# Side-chain changes in a nanobody against a Roadblock/LAMTOR2 protein

The target was a Roadblock/LAMTOR2 domain-containing protein from Candidatus Lokiarchaeota archaeon.

Target sequence: MKDVINSTQICNFLDDVEHNFPNFVAAVISDSDGLPIGSKIPKGFQYQENILALEAITREKGFLENSNYIKVKVALNEDKSVRLLLLLNKPKNYLNGFKNLKRIVQRQMLF

Starting nanobody, numbered sequentially: QVQLVESGGGVVQPGRSLRLSCAASGSNFIILNMGWYRQAPGKQRELVASINGDSGSTNYADSVKGRFTISRDNSKNTMYLQMNSLKPEDTAVYYCYAYALVEIDDRVLELDTYWGQGTQVTVSS

The two are predicted to dock like this:
Amino acid sequence: MKDVINSTQICNFLDDVEHNFPNFVAAVISDSDGLPIGSKIPKGFQYQENILALEAITREKGFLENSNYIKVKVALNEDKSVRLLLLLNKPKNYLNGFKNLKRIVQRQMLF
Amino acid sequence: QVQLVESGGGVVQPGRSLRLSCAASGSNFIILNMGWYRQAPGKQRELVASINGDSGSTNYADSVKGRFTISRDNSKNTMYLQMNSLKPEDTAVYYCYAYALVEIDDRVLELDTYWGQGTQVTVSS
């Protein structure tokens, strides 16, 4: 199989995302049905992968009530069938991270 | 949250010029990339030109290279498309788009693409 996308490629993508946010907490990639495609979540985190995947595709506040995290919701492809939820702690220096995130998302060929 | 308004379309003769504008308005947003698509009747929407807000680098469809120039005024959140040497095949509805970071509330951010309503450009003698 020449074109099989594997978990290593997804992990590398998420590592690139994490590297650009000193305040990174967690990330989950979800399909349009809320099924997780990949994630980077601390061990023992209070939210499970499937809940984060549903949050990634939710337009309203619904699954992470009373959370202090900044929730960043990103379409990863043109038809928006694959979405990223990025959880960050509160800092003010996120603009450079988001400029780099734009570049990472636009250059990737995985989704 | 982000509203894009195109202007500058119209009817012109072949060989003439038009300048399109796209103004972004709203609250709590930062535009990271902007550009123009066009759609002629019965055809798929195609990218015409884009400009990155950070680097200023531009990209053009082959059919418009050398005739069209995209530019951006970051102080006004406005993008321009200078269209020179217009041809009948440039006839289309031109849509601006913006790839933007938007604060939905104090703890929810969205990175997404926003579209204008379109402006008609007609090139005919």

All structures and binding outcomes here were computed, not measured.

## L101W

L101W was predicted to impair binding severely. In the starting parent sequence, binder Leu101 in CDR3 rested against Phe98 on a target helix. With tryptophan, no reliable complex emerged, perhaps because the large ring did not fit.

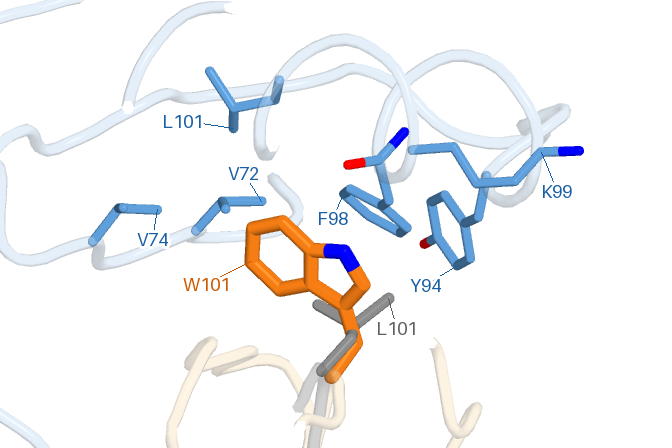
L101W near target Phe98 and Leu101, with the old side chain gray, the new one orange and target residues blue. Each close-up shows one of several predicted models, with close polar atoms joined by dashes; a bond that most other predictions lack is treated as absent in the text.

## L111I and D112S

Computed binding fell steeply with L111I and D112S. In CDR3, Leu111 had hydrogen-bonded backbone to backbone with target Lys73 and touched target Val74 and Leu101, while Asp112 formed a salt bridge with target Lys80. The variant had no dependable pose, and the effects of altered branching and lost charge could not be separated.

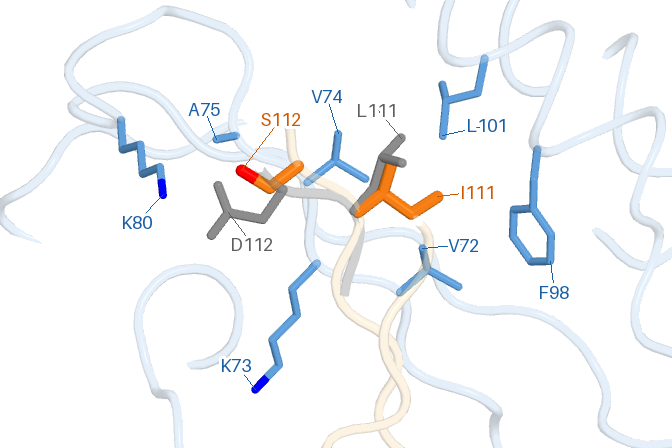
L111I and D112S near target Lys73, Val74, Lys80 and Leu101.

## R107N

The calculation favored R107N, which became the parent sequence. Arg107 in CDR3 had contacted target Asn68 and hydrogen-bonded to the backbone of target Ser67. Asparagine gave these up but kept the backbone bond to target Lys71. Binder Ile104 now met target Arg59, and binder Asp105 met target Glu60 and Lys61, suggesting that the shorter side chain let the loop settle differently.

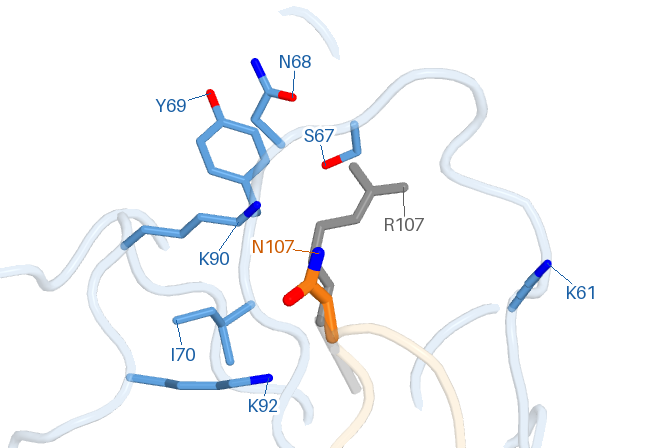
R107N near target Lys61, Ser67 and Asn68.

## N33I and N52D

Together, N33I and N52D were expected to enhance affinity, and both were carried forward. In CDR1, Ile33 only grazed target Lys102, which Asn33 had leaned on. In CDR2, Asn52 had lacked a steady partner, whereas Asp52 formed a salt bridge with target Lys99. Binder Leu32 also reached target Leu95, although some CDR3 contacts with target Arg59 and Glu60 lapsed. Neither change could be credited alone.

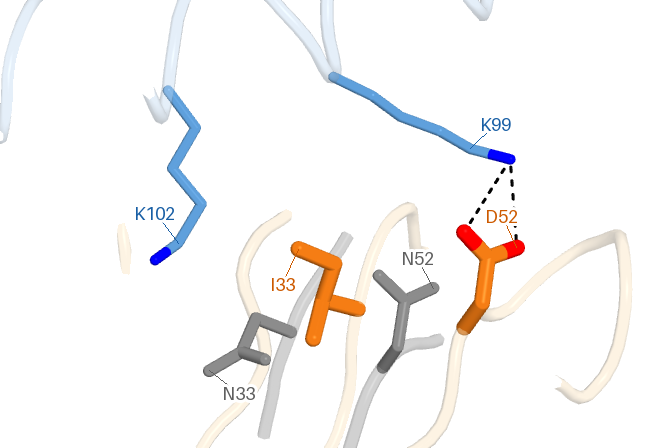
N33I and N52D near target Lys99 and Lys102.

## Y99H and E110P

The variant with Y99H and E110P was far less likely to bind, by the model, and was dropped. In CDR3, Tyr99 had lain against target Lys102 and hydrogen-bonded to the backbones of target Phe98 and Lys102, while Glu110 paired with target Arg59. No trustworthy pose remained. Histidine has a shorter reach, and proline removes a charge and constrains the backbone, so either could have been responsible.

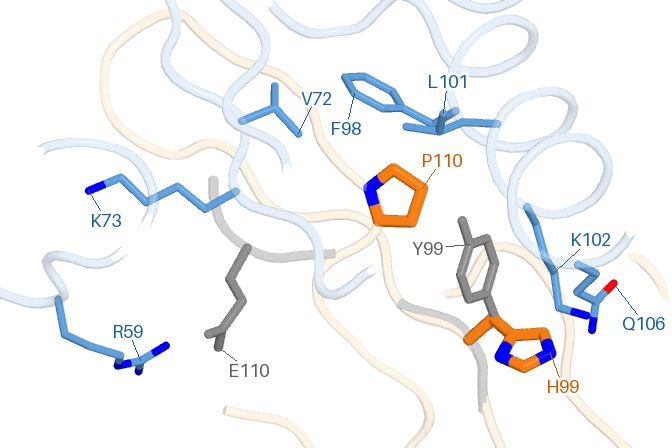
Y99H and E110P laid onto the parent's pose, near target Arg59, Phe98 and Lys102.

## L101P and L109D

L101P with L109D was strongly disfavored by the calculation. Binder Leu101 had covered target Phe98. Leu109, also in CDR3, had sat on target Ile70 and Val72 while bonding to the backbones of target Lys71 and Lys73. The model could not place this variant with confidence, plausibly because proline distorted the loop or aspartate brought charge onto a nonpolar patch.

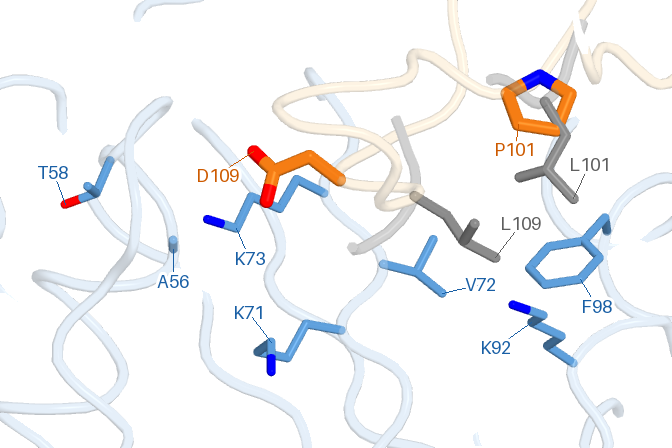
L101P and L109D laid onto the parent's pose, near target Lys71, Val72, Lys73 and Phe98.

## Y99W and T113D

Y99W and T113D were predicted to improve binding, giving a new parent sequence. Binder Trp99 kept the hydrogen bond to target Phe98 and lost the one to target Lys102, but still lay against that lysine, now joined by binder Tyr97. CDR3 position 113 had no lasting contact before or after. The broader ring may have suited lysine's hydrocarbon stem, or the added negative charge this basic surface.

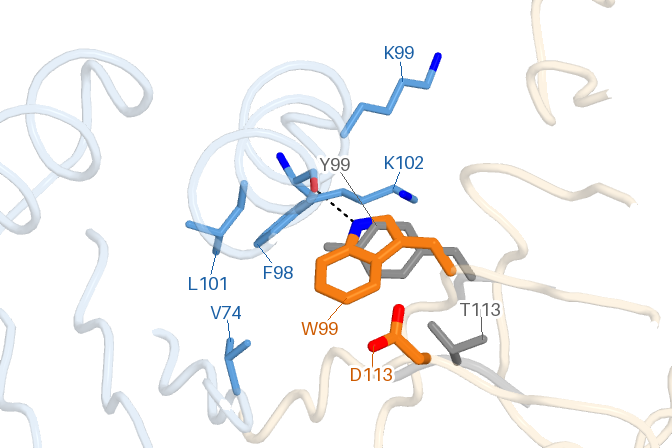
Y99W and T113D near target Phe98, Lys99 and Lys102.

## I33Q and D52Y

Expected affinity dropped sharply with I33Q and D52Y. Binder Gln33 touched target Lys102, as Ile33 did in the current parent, and added a hydrogen bond. Tyr52, however, gave up the salt bridge to target Lys99 and merely brushed target Arg103. Binder Trp99 also lost its bond to target Phe98, suggesting a wider disturbance along the helix.

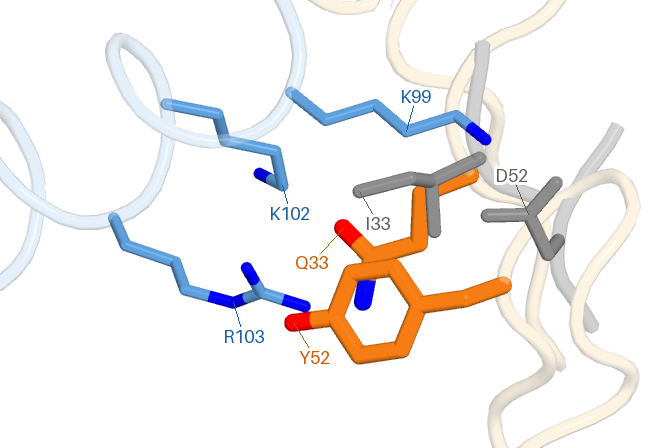
I33Q and D52Y near target Lys99, Lys102 and Arg103.

## L32G and L111I

Computed binding went down with L32G and L111I. Leu32 in CDR1 had spanned target Leu95, Phe98 and Lys99, whereas glycine offered only a backbone hydrogen bond to target Lys102. Binder Ile111 kept the backbone pairing and touched target Val74 and Phe98, but no longer target Leu101. Binder Asp52 also left target Lys99. Reduced nonpolar coverage was a plausible cause.

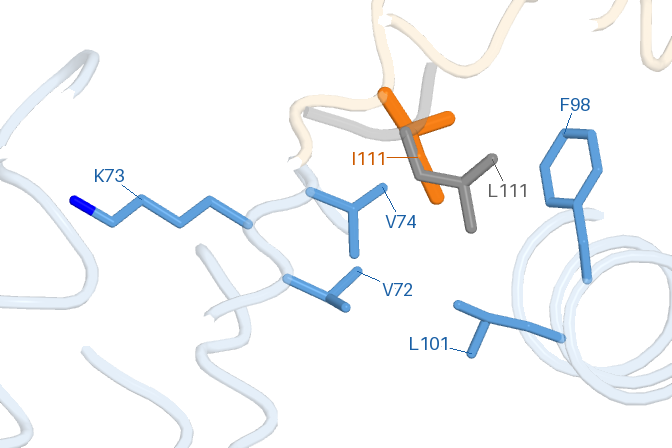
L111I near target Val74, Phe98 and Leu101.

## N107D and L111M

N107D with L111M was predicted to impair binding greatly. Binder Asp107 kept its backbone bond and gained a salt bridge to target Lys90, while Met111 traded target Phe98 for Lys102. Binder Leu32 lost target Leu95 and Lys99, and binder Trp99 lost its hydrogen bond. The new ion pair apparently could not offset a looser hold on the helix.

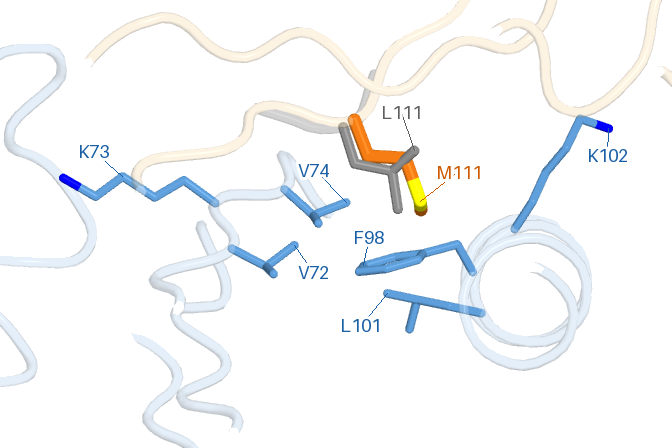
L111M near target Val74, Phe98, Leu101 and Lys102.

## L109Y

L109Y left computed binding essentially unchanged, so the parent sequence stood. Tyrosine preserved leucine's backbone bonds and its contacts with target Ile70 and Val72. It also reached target Lys92, which lost its salt bridge with binder Glu103. The site seemed to have room for a ring without rewarding it.

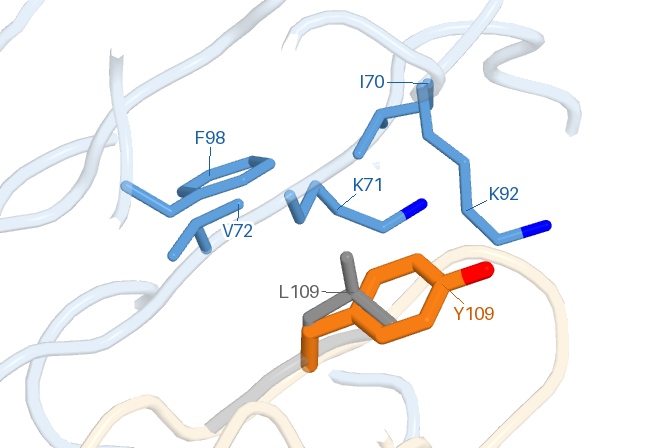
L109Y near target Ile70, Val72 and Lys92.

## D52N and L109F

The calculation was indifferent to D52N with L109F, and neither was kept. Binder Phe109 reproduced leucine's contacts, while Asn52 scarcely reached target Lys99. The salt bridges from binder positions 52 and 103 disappeared, but binder Asp113 paired with target Lys102 and binder Ile33 met target Lys99. The Asp52 bridge thus appeared dispensable in this setting.

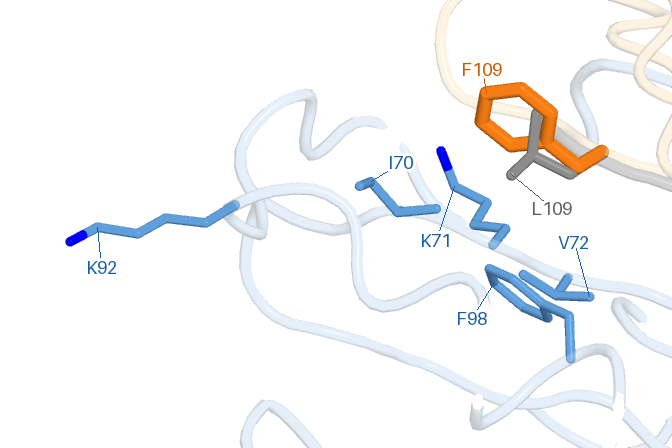
L109F near target Ile70, Val72 and Lys92.

## G53A and E103R

With G53A and E103R, the variant was about as likely to bind as the parent sequence, by the model, and was set aside. CDR2 position 53 had no stable contact either way. In CDR3, arginine abolished the salt bridge from Glu103 to target Lys92 and found no partner, implying that this pair contributed little.

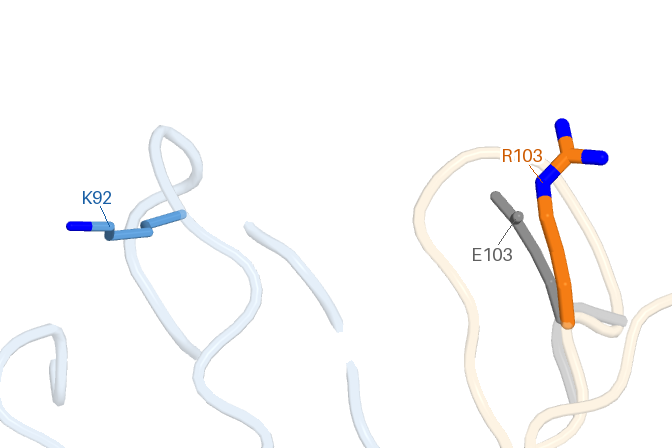
E103R near target Lys92.

## V108P

V108P was expected to reduce affinity drastically. Val108 in CDR3 had touched target Lys73, and proline touched both Lys71 and Lys73. Yet binder Asn107 lost its backbone bond to target Lys71, and binder Glu103 its salt bridge. Proline, rigid and lacking an amide hydrogen, probably disrupted the loop's pairing with the target strand.

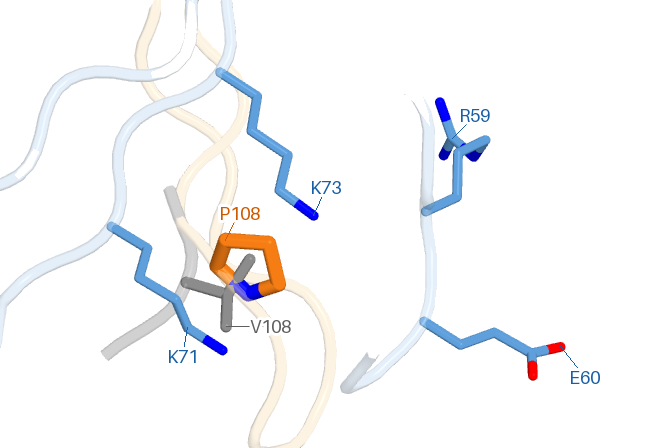
V108P near target Lys71 and Lys73.

## L32M and Y97R

L32M and Y97R together were disfavored by the calculation. Binder Met32 retained target Phe98 but lost Leu95 and Lys99. In CDR3, Tyr97 had rested on target Lys102, and arginine put a positive charge beside that lysine. Poorer packing, repulsion or both may have outweighed a new contact between binder Leu109 and target Tyr94.

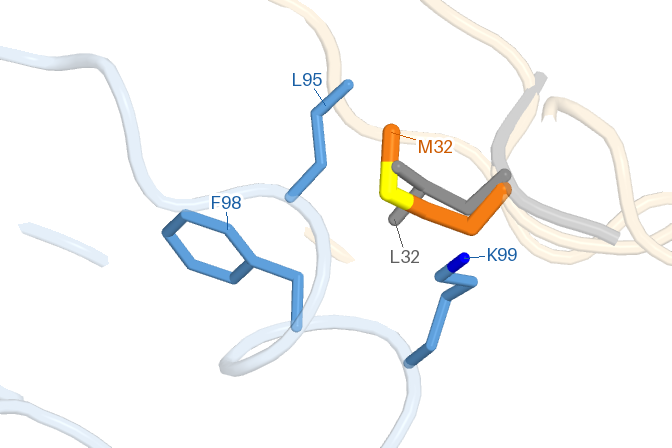
L32M near target Leu95, Phe98 and Lys99.

## L32R and I33V

The model rated the variant with L32R and I33V less likely to bind. Binder Arg32 kept target Leu95 and Phe98 but not Lys99, while Val33 touched both Lys99 and Lys102. Binder Asp54 lost its salt bridge to target Lys99, and binder Leu111 left target Phe98. Arginine's charge may have been unwelcome on this lysine-rich helix.

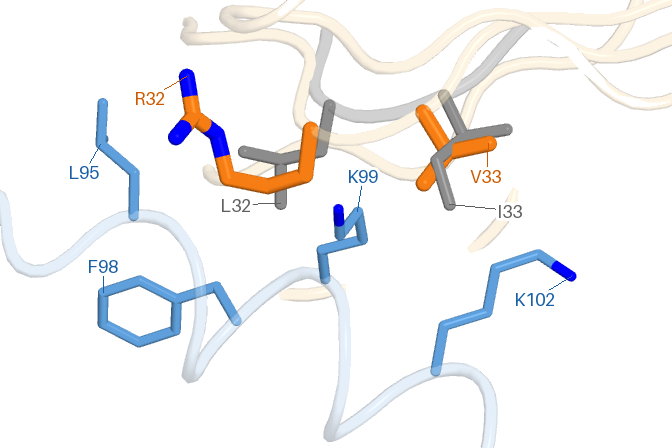
L32R and I33V near target Leu95, Phe98, Lys99 and Lys102.

## I33G and D52T

I33G with D52T sent computed binding far down. Neither new residue held a steady contact, leaving target Lys102 without binder Ile33 and target Lys99 without binder Asp52. Binder Leu32, Tyr97 and Trp99 each lost an interaction too, suggesting that the grip on the helix had loosened broadly.

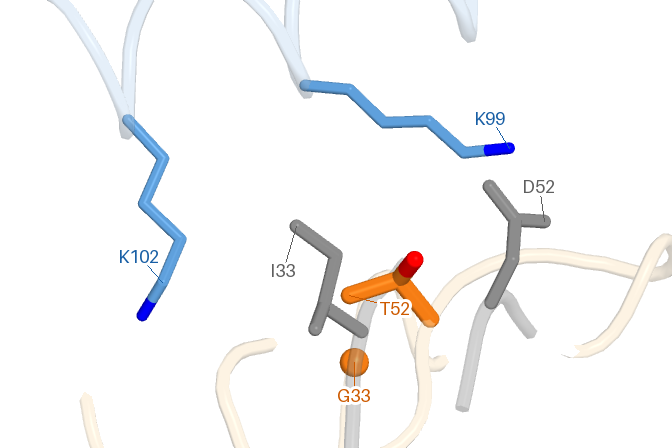
I33G and D52T near target Lys99 and Lys102.

## What the predictions favor

The best design carried N33I, N52D, Y99W, R107N and T113D. It had a confidently modelled interface and was predicted to bind far better than the starting nanobody.

Final sequence: QVQLVESGGGVVQPGRSLRLSCAASGSNFIILIMGWYRQAPGKQRELVASIDGDSGSTNYADSVKGRFTISRDNSKNTMYLQMNSLKPEDTAVYYCYAWALVEIDDNVLELDDYWGQGTQVTVSS

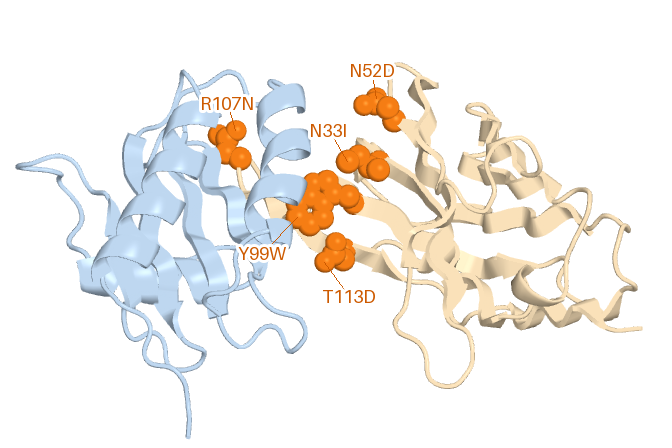
The whole final complex, with the target pale blue, the binder pale orange and side chains that differ from the start as orange spheres.

The predictions favored a CDR3 whose backbone at positions 107, 109 and 111 paired with target Lys71 and Lys73. Asparagine was preferred to arginine at binder position 107. Position 109 accepted leucine or an aromatic ring over target Ile70 and Val72, and leucines at binder positions 32, 101 and 111 gathered around target Phe98.

The target's lysines were best served by both packing and charge: binder Ile33, Tyr97 and Trp99 against Lys102, Asp52 and Asp54 at Lys99, and Asp112 at Lys80. The bridges from binder positions 52 and 103 could be lost in some variants without predicted cost.

The clearest changes to avoid were proline at binder position 108 and tryptophan at 101. Evidence from paired changes also argued against other CDR3 prolines, aspartate at 109, replacing Leu111, glycine at 32 or 33, and positive charge facing the lysine-rich helix.